User: What surface does this nanobody cover on its target, the H/ACA RNA-protein complex protein Gar1 from a Thermoprotei archaeon?

Target: MRRLGKVLKISLNKYLLVRADFAPREGAYVYDKRMRKIGSVYDIIGPVSRPYVVVVPQMSDFKSLLFSDVYVKPHDFLRRRRRR

Starting nanobody: QVQLVESGGGSVQAGGSLRLSCAASGTTLSSGAAGWFRQAPGKEREGVAALLSGGSSTYYADSVKGRFTVSLDNAKNTVYLQMNSLKPEDTALYYCAADRLSIDLGLYPLYYDYWGQGTQVTVSA

Co-folded model of the target and the binder:
Amino acid sequence: MRRLGKVLKISLNKYLLVRADFAPREGAYVYDKRMRKIGSVYDIIGPVSRPYVVVVPQMSDFKSLLFSDVYVKPHDFLRRRRRR
Amino acid sequence: QVQLVESGGGSVQAGGSLRLSCAASGTTLSSGAAGWFRQAPGKEREGVAALLSGGSSTYYADSVKGRFTVSLDNAKNTVYLQMNSLKPEDTALYYCAADRLSIDLGLYPLYYDYWGQGTQVTVSA
């Protein structure tokens, strides 16, 4: 697992906004530090080197993730192609 | 808790000007993001102009660059859209939007939590 970044915001539309150190694959599963799946990447915006990653949560207690670190598997962060 | 109230819409002939205002309460616009979006009948809502951190960064849709200016009056907690050289294609319901975080999201409406009710702008040929 690699740390994607910290959850900075939970939108009123129930998306998580992650300030990330890299751009993961769209649709990548996102995990907490206990390796539990918490959601998936919906969109990536901002500069490739320091993106904001939009995550759709797939668990009911997603509000507890605010200011928490989230992670992706090696397969989903080794793809560094620019898609924008 | 957070309220955004738009004003300044109306009817104008092509080539004319309007200034939209959005007064905010329950949040401080200079510390976050604020902007303008519009929706024409039968179309999706689109970003027009936005600013971050009291104007340290600004964004404009290509269709309005050079004609529209977004600005903030921090003392009045009010964001403005000065619309010059108006075209019939600018006819839409204009919405003010804001967010508490100063996030580099440009003109993506998904990321704005707070919205006004909208003010109509009609530009006749």

Model: It covers a patch of strands and an adjoining loop, where the target's Leu12, Tyr15, Leu17, Ile45, Tyr52 and Val54 offer largely hydrophobic surface near the positive Lys9. The binder engages it through CDR3, at positions 99 to 114, numbered sequentially rather than by an antibody scheme. All structures and binding effects here are computed, not measured.

User: What is the net effect of Ile103Ala in the binder?

Model: Essentially none is predicted, so the starting design remains the incumbent, the best so far. Alanine still rests against target Tyr52, although binder Leu105 loses contact with target Leu17. Isoleucine's extra bulk seems dispensable.

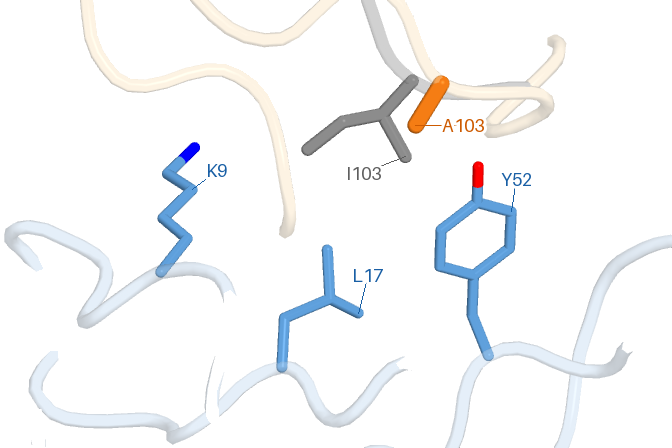
Ile103Ala, with the old side chain gray, the new one orange, and target Lys9, Leu17 and Tyr52 blue. In every panel, a dashed line is a polar contact in that particular model; the text goes by what most predictions agree on, which may be fewer bonds.

User: Would the Leu110Ala variant bind less well than the incumbent?

Model: Yes, it is predicted to. Leucine lies against target Tyr15, and alanine is probably too short to replace it, though the variant has no reliable structure to confirm that.

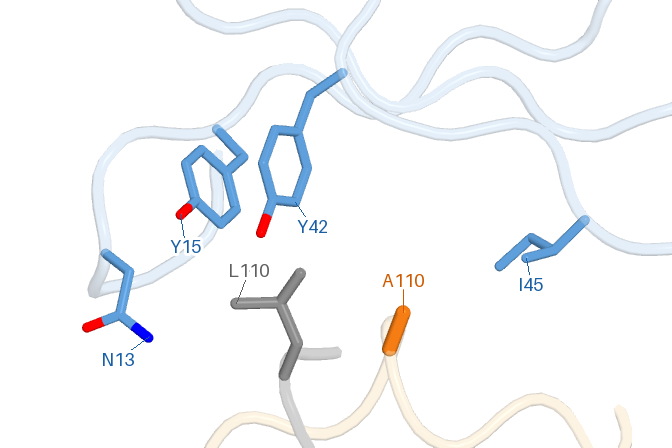
Leu110Ala with target Tyr15, Tyr42 and Ile45.

User: Does the binder attach better after Asp99Gly?

Model: No, it is expected to attach less well. Aspartate forms a salt bridge with target Lys9. The variant's placement is uncertain, but glycine cannot supply that charge and may also loosen the loop.

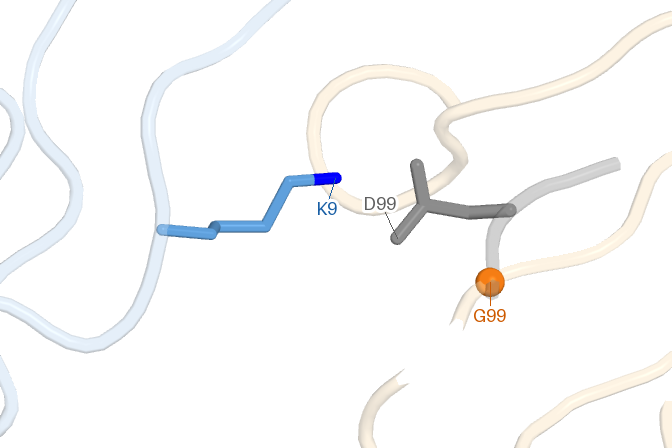
Asp99Gly with target Lys9.

User: How does Ile103Arg look for binding?

Model: Poor; predicted binding deteriorates, and no dependable arrangement emerges. Isoleucine sits against target Tyr52. Since alanine is tolerated, the likely trouble is arginine's length or its positive charge near target Lys9.

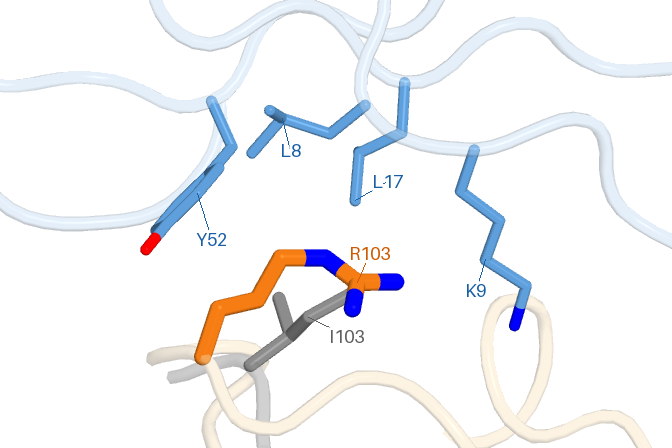
Ile103Arg with target Leu8, Lys9 and Tyr52.

User: What happens to binding in the Leu110Ile variant?

Model: Predicted binding rises sharply, making this the incumbent. Where leucine meets only target Tyr15, isoleucine also reaches Tyr42 and Val54, and binder Tyr108 gains contact with target Gly46. The two side chains are the same size, so branching nearer the backbone apparently fits these strands better.

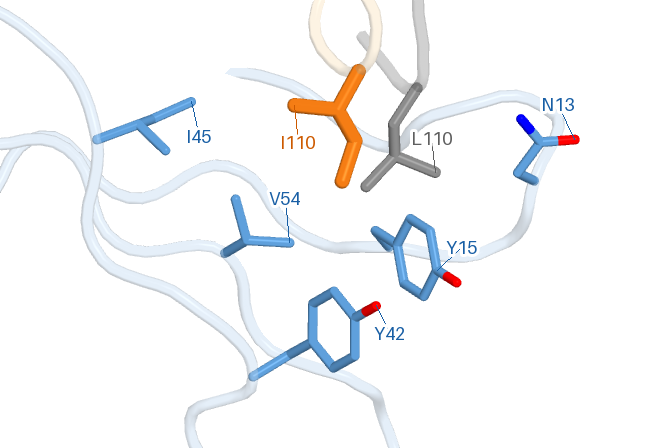
Leu110Ile with target Tyr15, Tyr42 and Val54.

User: What is the net effect of adding Tyr114Leu?

Model: A large loss in predicted binding. Tyrosine covers Leu12 in the target's loop. Its broad ring may offer a surface that leucine cannot, although the new contacts cannot be established.

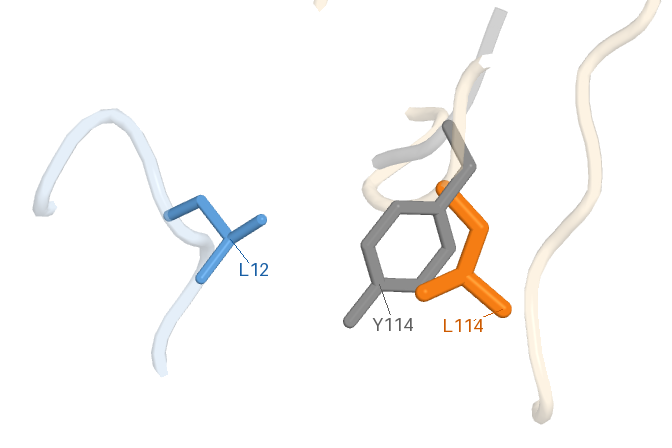
Tyr114Leu with target Leu12.

User: Would Ile103Leu bind less well than the incumbent?

Model: No, it is predicted to bind better, and it is carried forward. Isoleucine's packing against target Tyr52 gives way to glancing contacts with Leu8, Leu17 and Tyr52. Such light contacts do not readily explain the gain.

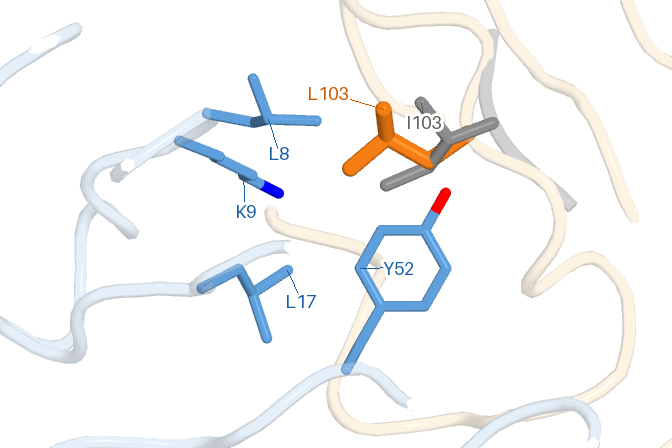
Ile103Leu with target Leu8, Leu17 and Tyr52.

User: Does the binder attach better with Asp99Asn and Leu101Ile together?

Model: No, modelled attachment is far weaker, with no trustworthy structure. Both original residues engage target Lys9, aspartate by charge and leucine by packing. Losing the salt bridge would fit the Asp99Gly result, but neither substitution can be blamed separately.

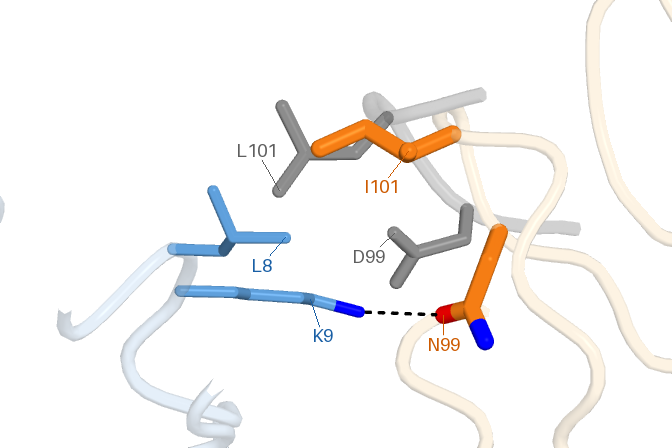
Asp99Asn and Leu101Ile with target Leu8 and Lys9.

User: How does Leu105Glu look?

Model: Very poor; computed binding drops steeply. Leucine nestles against target Leu17, Ile45 and Tyr52, whereas glutamate only grazes Tyr52, and binder Tyr108 loses a hydrogen bond to the target's Gly46 backbone. New contacts, including a salt bridge from binder Asp104 to target Arg19, do not compensate. This greasy patch probably accommodates a charge badly.

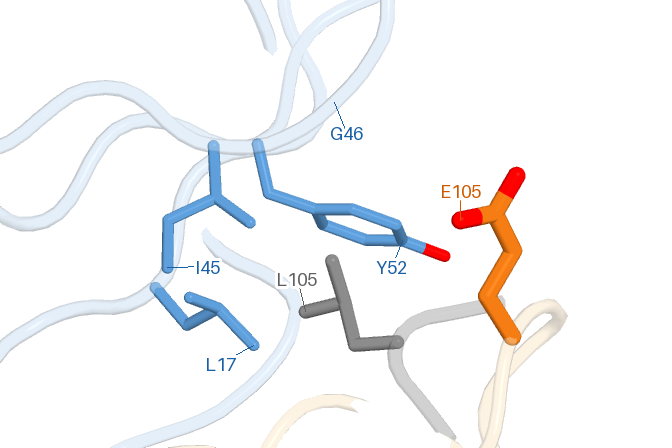
Leu105Glu with target Leu17, Ile45 and Tyr52.

User: What happens to binding with Tyr111Gln?

Model: It is expected to fall a long way. The residue's backbone still hydrogen-bonds to target Lys9, and binder Leu103 and Ile110 gain some packing, but the bond from binder Tyr108 to target Gly46 disappears. The tyrosine ring may help hold CDR3 in shape.

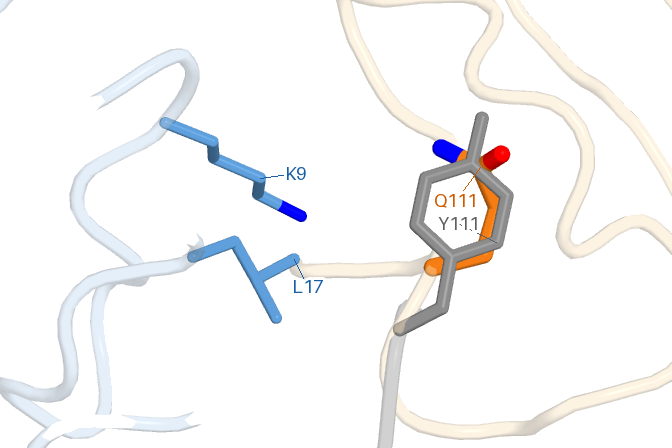
Tyr111Gln with target Lys9 and Leu17.

User: And the net effect of Tyr111Trp?

Model: A large predicted loss. The binder cannot be placed with confidence, so the fate of its backbone bond to target Lys9 is unknown. Being aromatic is apparently not enough here.

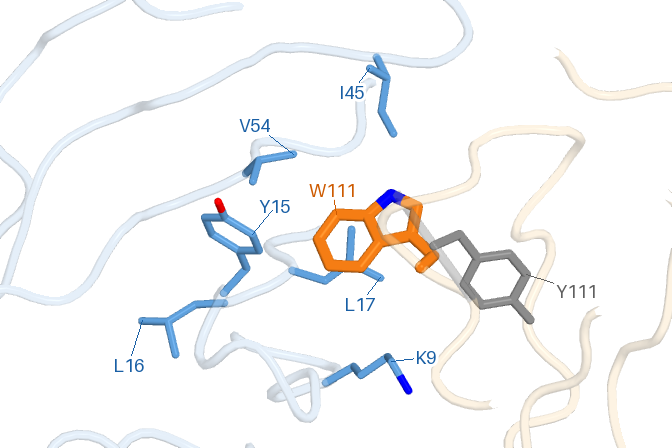
Tyr111Trp with target Lys9, Leu17, Ile45 and Val54.

User: Would a variant with Leu101Val and Asp104Pro bind less well?

Model: No, it is predicted to bind better, and both substitutions join the incumbent. Valine keeps leucine's contact with target Lys9, while proline settles onto target Tyr52, which aspartate only brushes. Binder Asp99 also gains packing with target Lys9, as does binder Leu103 with target Leu8 and Tyr52. Proline may stiffen the loop helpfully, but the credit belongs to the pair.

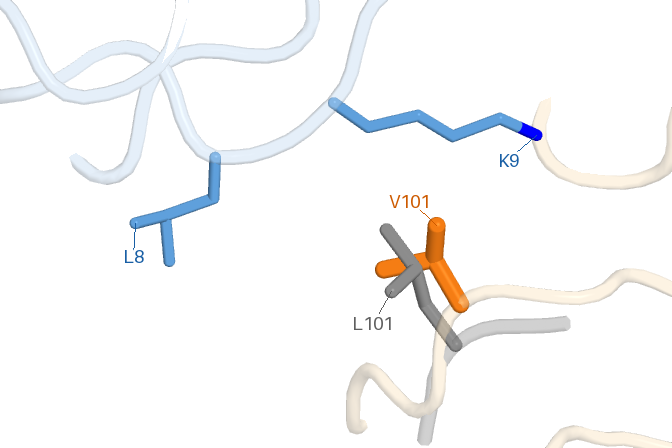
Leu101Val with target Leu8 and Lys9.

User: Does the binder attach better after Tyr111Asn?

Model: No, it is modelled as attaching less well. The backbone bond to target Lys9 survives, but binder Ile110 loses target Tyr42. As with glutamine, a smaller polar side chain seems to unsettle its neighbours.

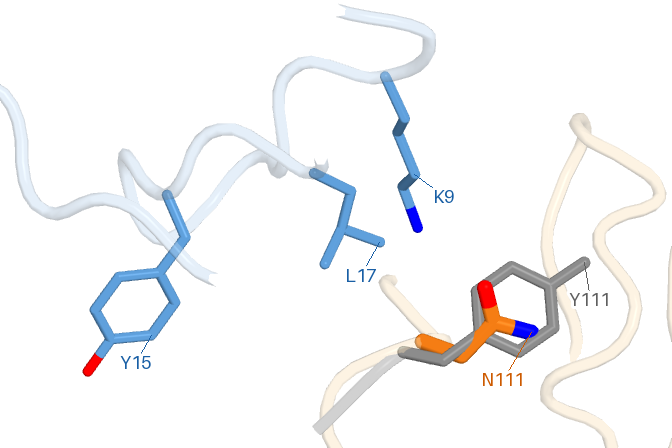
Tyr111Asn with target Lys9, Tyr15 and Leu17.

User: How does Ser102Ala with Pro104Asp look?

Model: Unremarkable, with predicted binding about unchanged, so the incumbent stays. Position 102 makes no lasting target contact either way. Aspartate keeps the packing against target Tyr52, adding a hydrogen bond to it and a salt bridge with target Arg50. These may offset whatever proline contributes.

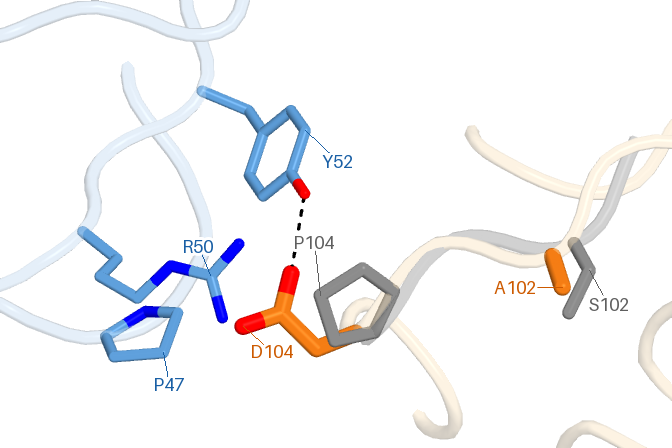
Ser102Ala and Pro104Asp with target Pro47, Arg50 and Tyr52.

User: What happens with Tyr111Trp on the current incumbent?

Model: Predicted binding goes down heavily. Tryptophan retains the backbone bond to target Lys9 and adds contacts with Leu17, Ile45 and Tyr52. However, binder Asp99, Leu103 and Leu105 lose packing against target Lys9, Tyr52 and Ile45, respectively. The larger ring appears to displace its neighbours.

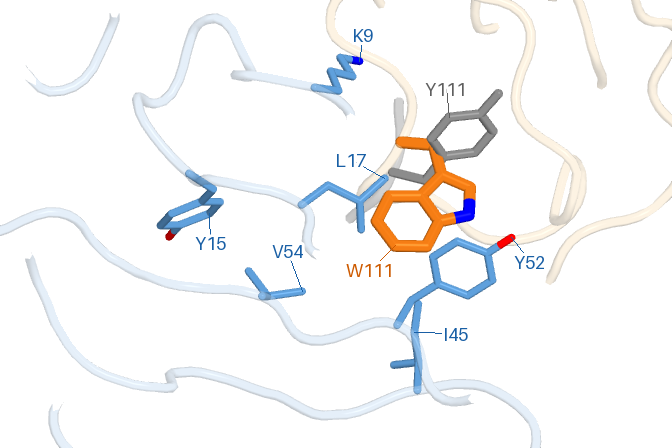
Tyr111Trp with target Lys9, Leu17, Ile45 and Tyr52.

User: What is the net effect of Leu105Tyr with Tyr108Phe?

Model: A large loss in computed binding, with no convincing complex. In the incumbent, Leu105 contacts target Ile45 and Tyr52, while binder Tyr108 lies on target Ile45 and Gly46 and hydrogen-bonds to the latter's backbone. Crowding at 105, the missing hydroxyl at 108, or both could be responsible.

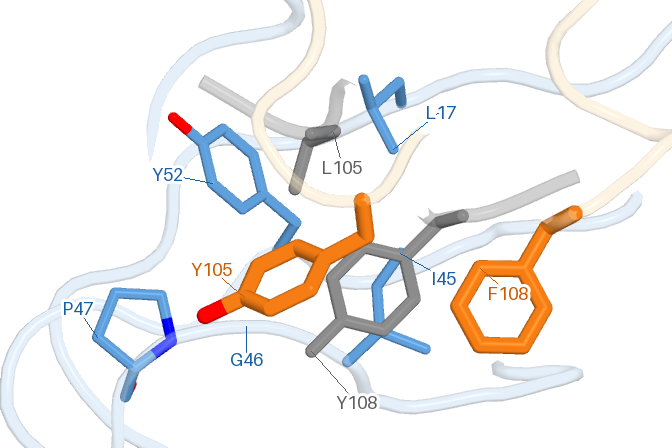
Leu105Tyr and Tyr108Phe with target Ile45, Gly46 and Tyr52.

User: Which design comes out best overall?

Model: The one carrying Leu101Val, Ile103Leu, Asp104Pro and Leu110Ile. It is predicted to bind far better than the start, with a confidently modelled interface.

Its sequence: QVQLVESGGGSVQAGGSLRLSCAASGTTLSSGAAGWFRQAPGKEREGVAALLSGGSSTYYADSVKGRFTVSLDNAKNTVYLQMNSLKPEDTALYYCAADRVSLPLGLYPIYYDYWGQGTQVTVSA

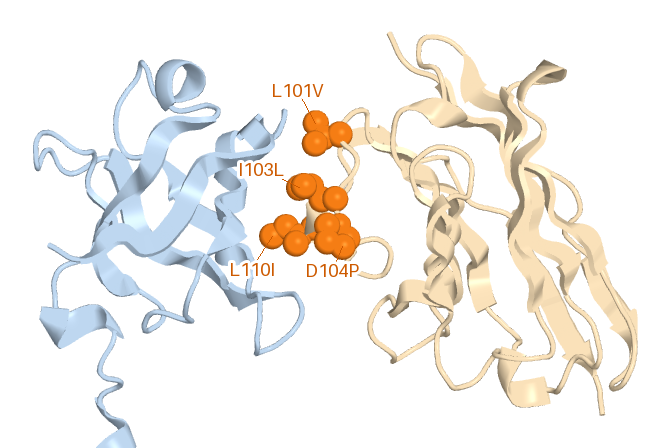
The final complex, with the target pale blue, the binder pale orange, and side chains that differ from the start as orange spheres.

User: So what does this target want from a binder?

Model: The predictions favor a CDR3 that pairs negative charge with closely fitted hydrophobic side chains. Binder Asp99 and Asp113 form salt bridges with target Lys9, with binder Val101 alongside, though position 113 is untested. Across the strands, they favor isoleucine at 110 against target Tyr15, Tyr42 and Val54, and leucines at 103 and 105 around target Tyr52. Position 104 appears to accept proline or aspartate.

They also favor keeping the binder's tyrosines: 114 over target Leu12, 111 as a likely support for the loop, and, less certainly, 108 at target Gly46. They argue against removing the charge at 99, putting arginine at 103 or glutamate at 105, shrinking 110 or 114, and replacing Tyr111 with a smaller amide or a bulkier tryptophan.